# Changes to a nanobody against a Verrucomicrobiota Hpt domain-containing protein

The binder, a nanobody, covers a largely helical surface of an Hpt domain-containing protein from Verrucomicrobiota, where a hydrophobic patch adjoins polar and charged residues. All complexes are modelled, and all binding outcomes are predicted from them rather than measured.

Target: MSTDTPIDPEAIENLRALNPDDDDAFLKDIIGIFLEDTPQRIAELKQCLVSYDQPKFTRAAHSIKGSASNLGASLVRSVAEQIEHQSRNSGLGEMEPFIQKLESEFAVAKAELDRIAGL

Starting nanobody: EVQLVESGGGLVQAGGSLRLSCAASGFTFIKYNMDWYRQAPGKQRVVVASINLGGKPYYSNSVKGRFTISRDNAKNTVYLQMNSLKPEDTAVYYCAAEAIFGLGEDKLYWGQGTQVTVSS

In silico complex, binder last:
Amino acid sequence: MSTDTPIDPEAIENLRALNPDDDDAFLKDIIGIFLEDTPQRIAELKQCLVSYDQPKFTRAAHSIKGSASNLGASLVRSVAEQIEHQSRNSGLGEMEPFIQKLESEFAVAKAELDRIAGL
Amino acid sequence: EVQLVESGGGLVQAGGSLRLSCAASGFTFIKYNMDWYRQAPGKQRVVVASINLGGKPYYSNSVKGRFTISRDNAKNTVYLQMNSLKPEDTAVYYCAAEAIFGLGEDKLYWGQGTQVTVSS
Repeated sequence: MSTDTPIDPEAIENLRALNPDDDDAFLKDIIGIFLEDTPQRIAELKQCLVSYDQPKFTRAAHSIKGSASNLGASLVRSVAEQIEHQSRNSGLGEMEPFIQKLESEFAVAKAELDRIAGL
Repeated sequence: EVQLVESGGGLVQAGGSLRLSCAASGFTFIKYNMDWYRQAPGKQRVVVASINLGGKPYYSNSVKGRFTISRDNAKNTVYLQMNSLKPEDTAVYYCAAEAIFGLGEDKLYWGQGTQVTVSS
């Protein structure tokens, strides 16, 4: 399913179900955290390429994967997962195209999340 | 104070089942993704299952189809149901909590671990 949509609506409804009477306050909080944090984590990935810090790079990718999964940002999650697995197993070579893909998918996800949160 | 306390480990014959529990306190449980890791003797600690805020599970290939992670937000507890256990599942199993709000710390909080031993 989710390959053609930037945000899986089931994930959004699952978050709404956790606090159903709060006018989406919890959902908006989680969206806000993701939108603020992910650019910082992507910058961290780029810095780790310069510094050759493979463990920190892998942890940053893992964090993006986890937060994207909460919001149903399935393509962001998928790219972050590829980055995490490849960095863990094969080191930091040839990561720039993956990071560019991650940035592209984040931008698409952000546009839809802004609409969902009423921004 | 953050606490994660695992229980339910033990000795079991191959093919058997165990259910691990992890009781969490000291943080807002619904704001954390929860993981189970394991560390076999002489090996690195690796994730085997994760469950996100909305309850969606993820599994390593080595346990997929045999293990089931779940969370009970009312009890601040995460579970790992382990079926069709194999000797290679022998390890110390650790509960972990990862903050979703990324306050610059990359925090994984860890339990003390519970031993699972699978005899042939």

Numbering is sequential along each chain and follows no antibody scheme. Each design changes the running best, initially the starting nanobody.

## K31→R

In CDR1, binder K31 lies against target F26 and forms a salt bridge with target D29. Arginine is predicted to be beneficial and is carried forward. The salt bridge survives while the F26 contact goes, so the guanidinium group may simply pair better with the carboxylate.

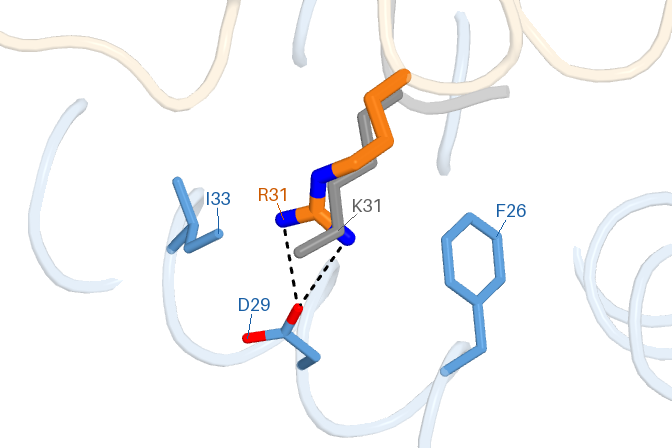
K31→R near target F26, D29 and I33, with the old side chain gray, the new one orange and target residues blue. These views use one predicted model apiece and draw its polar contacts as dashes; some don't hold up in repeat predictions, and the text doesn't count them.

## L103→V

In CDR3, L103 only grazes target D37 and Q40. Valine is predicted to be beneficial and joins the running best. It settles against both residues and target R41, while binder D106 gains a salt bridge to R41 and a hydrogen bond to target S63. The shorter side chain probably lets the loop sit closer.

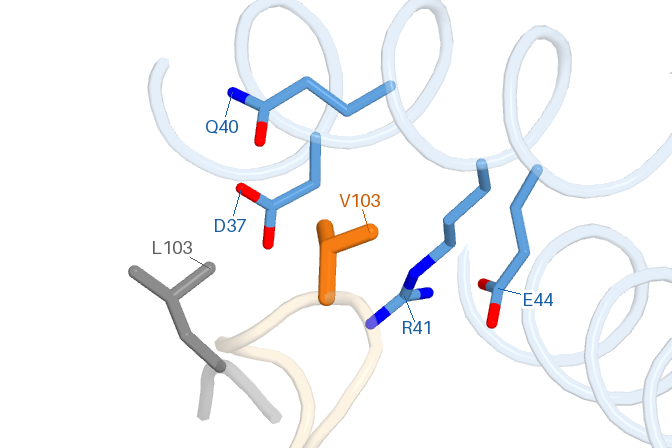
L103→V beside target D37, Q40, R41 and E44.

## D35→Q/L53→Y/Y58→F/F101→R

In CDR2, L53 rests on target L15, I30 and N70, and Y58 on target S69 and R77. CDR1's D35 has no stable partner, and CDR3's F101 brushes target I33, D37 and R41.

Together the changes are predicted to be strongly deleterious, and all are dropped. The complex cannot be modelled reliably. Tyrosine may crowd the site that leucine occupies, but no single change can be blamed.

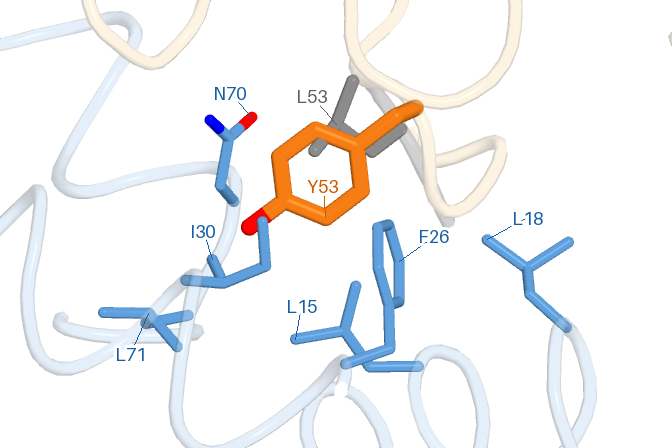
L53→Y among target L15, L18, F26, I30 and N70.

## F101→G

Glycine removes the ring that brushes target I33, D37 and R41. The change is predicted to be neutral and is not kept. Those faint contacts persist, suggesting that the ring contributes little, although binder V103 and D106 lose contact with target R41.

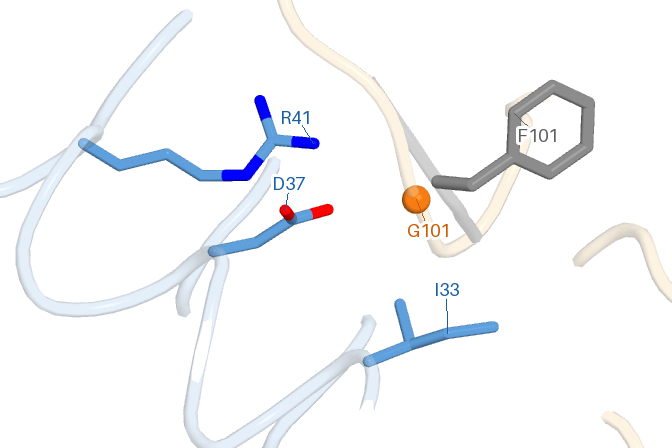
F101→G near target I33, D37 and R41.

## E98→D

CDR3's E98 hydrogen-bonds to target H62 and S63. Shortening it is predicted to be deleterious, so glutamate stays. Aspartate bonds only to H62, binder V103 leaves target D37 and Q40, and binder D106 loses its salt bridge. The reduced reach may displace the loop in this setting.

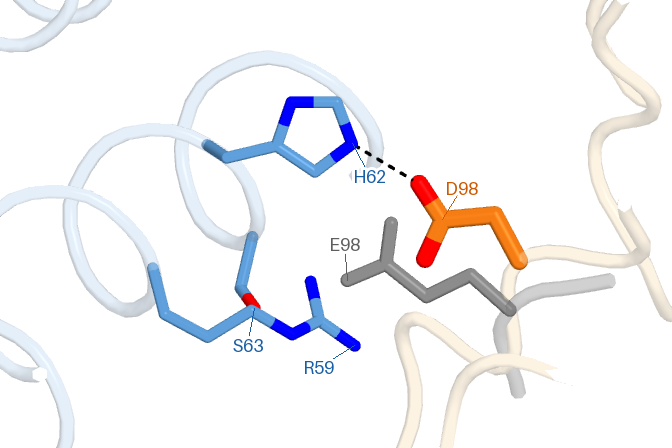
E98→D beside target R59, H62 and S63.

## I30→L/Y58→D/E98→D/L108→Y

Binder I30, in CDR1, touches target F26. Binder Y58 rests on target S69 and R77, and binder E98 bonds to target H62 and S63. CDR3's L108 has no lasting contact. The combination is predicted to be strongly beneficial and becomes the running best.

Binder L30 still touches F26. D58 forms salt bridges with target K65 and R77, despite the like charge of target E81 nearby. Binder D98 and Y108 both hydrogen-bond to S63, and Y108 also lies along target R59 and bonds to its backbone. Binder D35 and framework V47 now meet target H62, while binder D106 loses its salt bridge and hydrogen bond.

The new charge pairing is a plausible contributor, but its effect is not isolated. E98→D was deleterious alone, so either its new surroundings suit it or the other changes outweigh its cost.

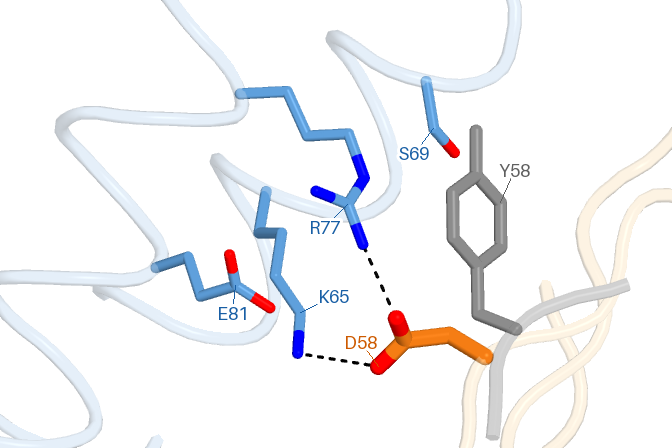
Y58→D among target K65, S69, R77 and E81.

## Y108→W

Binder Y108 hydrogen-bonds to target S63 and the R59 backbone. Tryptophan is predicted to be neutral, leaving the running best as it is. The larger ring lies against target R59 and H62 without those bonds, which suggests that they are replaceable.

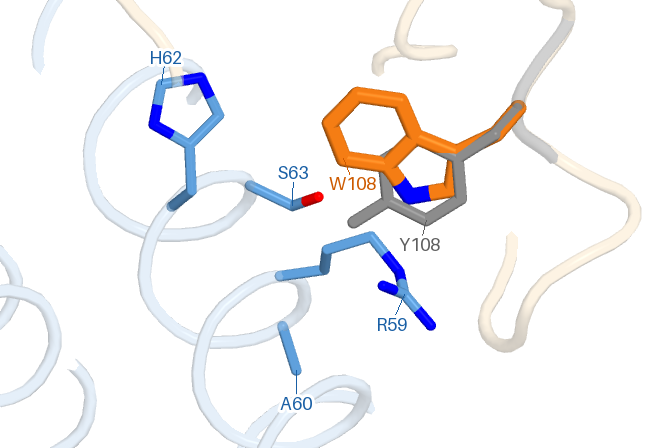
Y108→W near target R59, A60, H62 and S63.

## N33→R

CDR1's N33 hydrogen-bonds to target N70 and the backbone of target G66. Arginine here is predicted to be strongly deleterious and is discarded. It touches G66 and bonds to target H62, but both original bonds vanish, and binder N52 loses some of its contacts with target S69 and N70. A long side chain probably fits poorly so close to the helix.

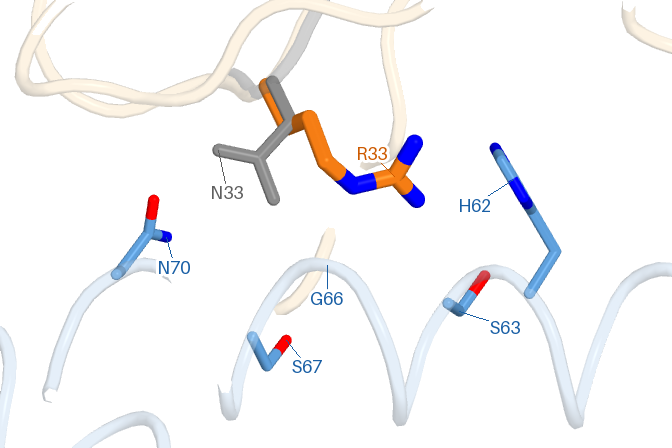
N33→R beside target H62, G66 and N70.

## L30→N

Binder L30 leans on target F26. The change to polar asparagine is predicted to be neutral, and leucine remains. Asparagine touches the same ring, so this contact apparently does not require a hydrophobic side chain.

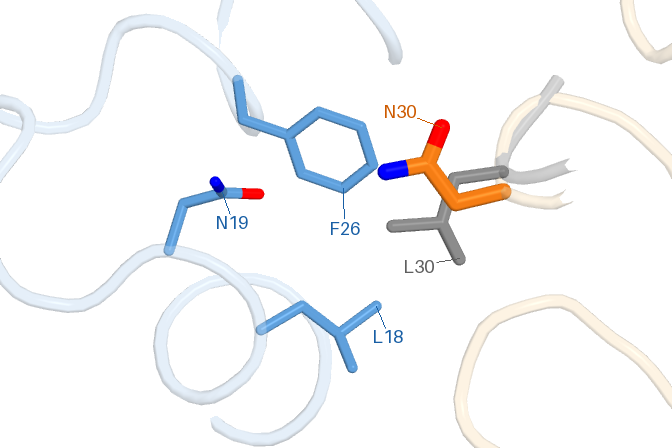
L30→N near target L18, N19 and F26.

## G102→Q

The backbone of G102, in CDR3, hydrogen-bonds to target D37 and R41. Adding a side chain is predicted to be deleterious, so glycine is retained. Glutamine only skims D37, and binder I100 and F101 also lose their backbone bonds to R41. Glycine likely permits a loop shape that presents the backbone to the target.

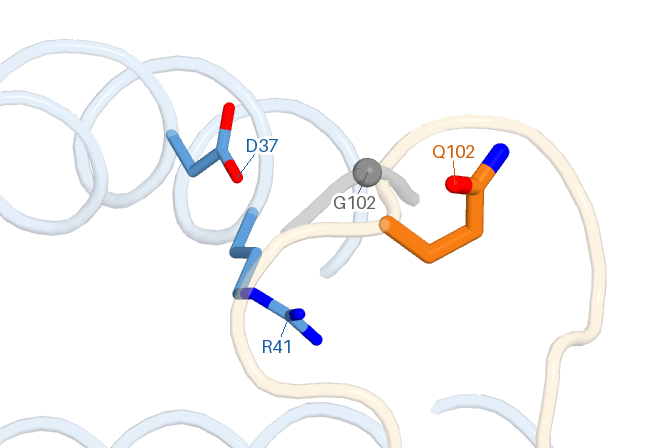
G102→Q beside target D37 and R41.

## K107→E

CDR3's K107 bonds to target S63 but sits near the positive charge of target R41. Reversing its charge is predicted to be neutral and is not adopted. Glutamate finds no steady partner, so any relief from repulsion may be offset by lost contacts.

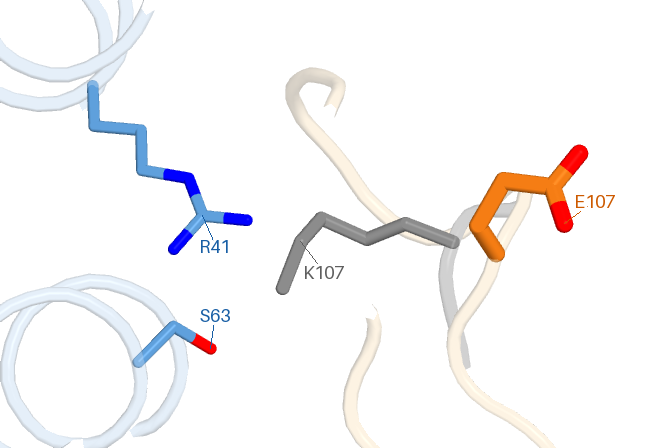
K107→E near target R41 and S63.

## V103→T

Binder V103 nestles against target Q40 and R41. With threonine the effect is predicted to be neutral, and valine stays. Both contacts persist, suggesting that a compact, branched shape matters more here than hydrophobicity.

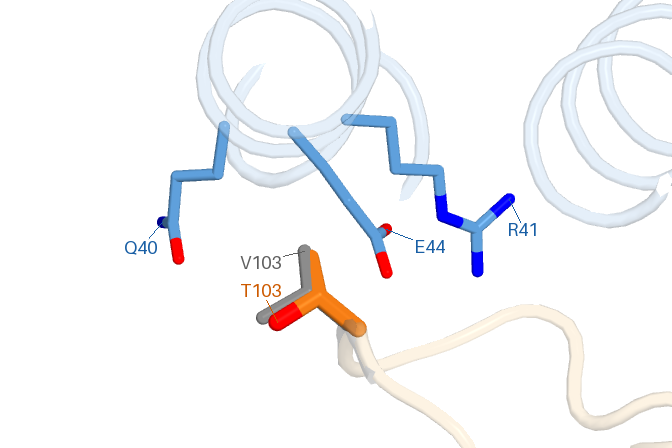
V103→T beside target Q40, R41 and E44.

## D35→S/N52→W/D98→E/Y108→T

Binder D35 bonds to target H62, and CDR2's N52 bonds to target S69 through both that residue's backbone and side chain. Binder D98 and Y108 share target S63, with Y108 also holding target R59. This design is predicted to be strongly deleterious and is set aside.

S35 and T108 make no lasting contact, W52 rests on target G66 and S69 without hydrogen bonds, and E98 bonds to H62. Binder residues 99–101 lose their backbone bonds to target R41. The broad loss of polar contacts may explain the result, though the changes cannot be separated.

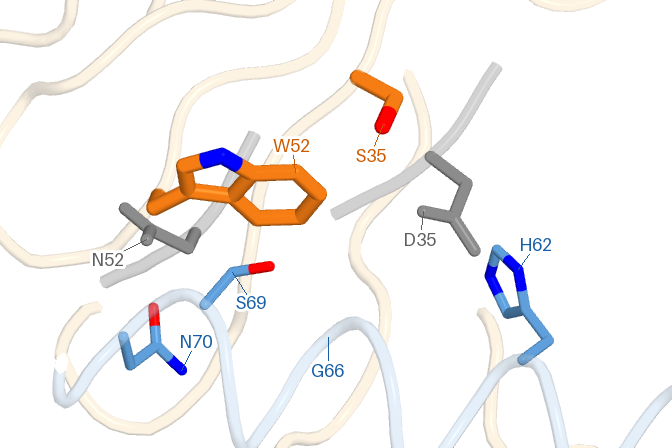
N52→W and D35→S with target H62, G66, S69 and N70.

## D98→Y

Binder D98 touches and hydrogen-bonds to target S63. Tyrosine is predicted to be strongly deleterious and is rejected. It touches S63 without bonding, binder A99 and F101 lose their backbone bonds to target R41, and binder E105 loses its salt bridge with target R59. The bulky ring probably displaces CDR3.

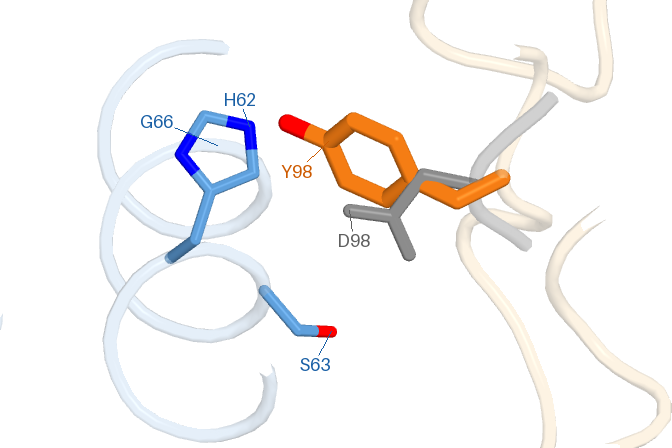
D98→Y beside target H62, S63 and G66.

## K107→I

Isoleucine replaces the lysine that bonds to target S63 near target R41. The change is predicted to be neutral and is not carried forward. I107 has only a glancing contact with R41. Since positive, negative and nonpolar residues fare alike, this position seems to contribute little overall.

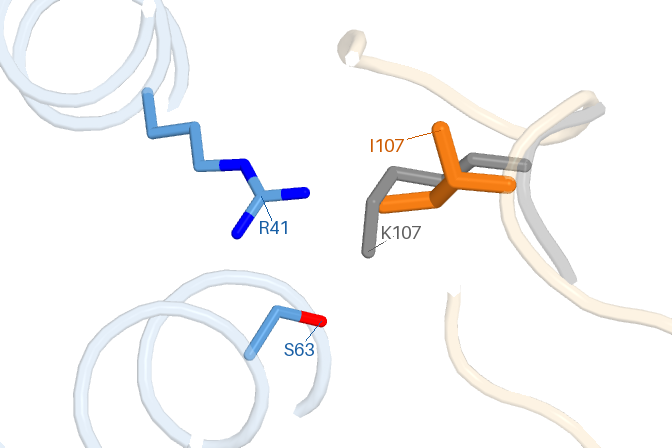
K107→I near target R41 and S63.

## A99→D

CDR3's A99 bonds to target R41 through its backbone. Aspartate is predicted to be deleterious, and alanine is kept. Despite its opposite charge, D99 scarcely meets R41. Binder I100 loses its hold on target I33 and R41, and binder R31 loses its salt bridge. A larger, charged residue may disturb the loop's seating.

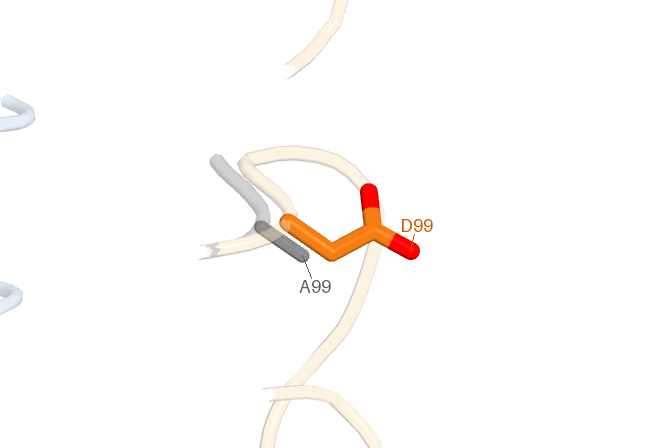
A99→D, with no target residue near enough to be drawn.

## R31→Y

Binder R31 forms a salt bridge with target D29. Exchanging it for tyrosine is predicted to be neutral, so arginine remains. Tyrosine hydrogen-bonds to D29 and spreads over target F26, I30 and I33, which may compensate for the lost charge pair.

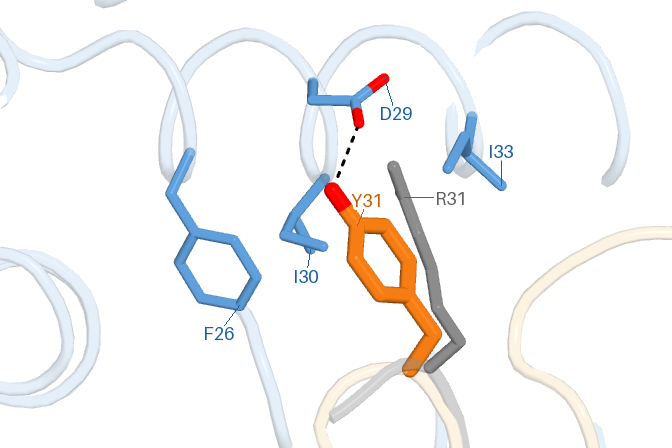
R31→Y among target F26, D29, I30 and I33.

## Y108→D

Binder Y108 lies along target R59, bonding to its backbone and to target S63. Aspartate is predicted to be neutral, and the running best stands. D108 hardly reaches R59, so the contacts do not explain this tolerance. The ring appears dispensable.

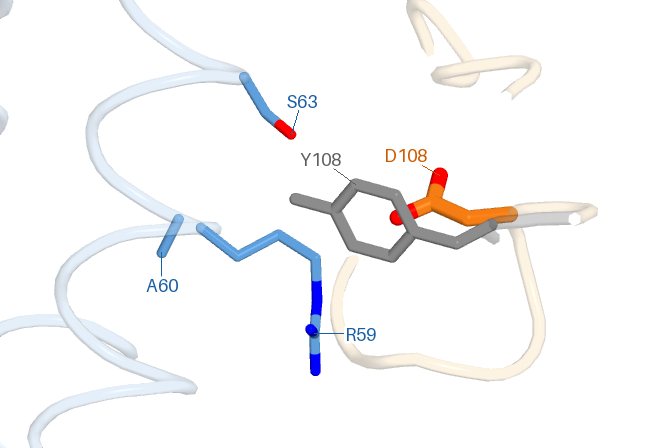
Y108→D near target R59, A60 and S63.

## I30→L/K31→R/Y58→D/E98→D/L103→V/L108→Y

The best design overall carries these six changes. Together they are predicted to be strongly beneficial relative to the start, and the interface is modelled with confidence.

Final nanobody: EVQLVESGGGLVQAGGSLRLSCAASGFTFLRYNMDWYRQAPGKQRVVVASINLGGKPDYSNSVKGRFTISRDNAKNTVYLQMNSLKPEDTAVYYCAADAIFGVGEDKYYWGQGTQVTVSS

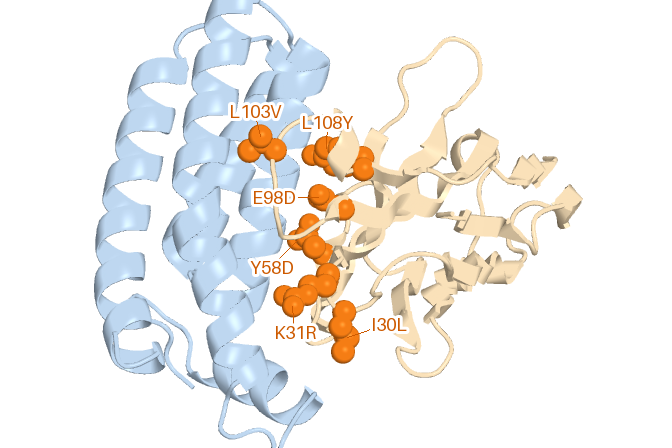
The final complex, with the target pale blue, the binder pale orange and side chains that differ from the start as orange spheres.

The predictions favor a binder with short polar side chains along the target helix spanning H62 to N70: N33 above all, with D35, N52 and an acidic residue at 98. Binder L53 and I100 cover the hydrophobic patch, and binder D58 pairs with target K65 and R77. Of these, only positions 33 and 98 are tested singly.

They also favor arginine or tyrosine at binder position 31, facing target D29, and a CDR3 whose backbone meets target D37 and R41, with alanine at 99, glycine at 102 and valine or threonine at 103. Binder positions 30, 101, 107 and 108 tolerate the single changes tried. The changes to avoid are those that add bulk at 33, 98, 99 or 102, where each larger residue introduced costs hydrogen bonds and is predicted to weaken binding.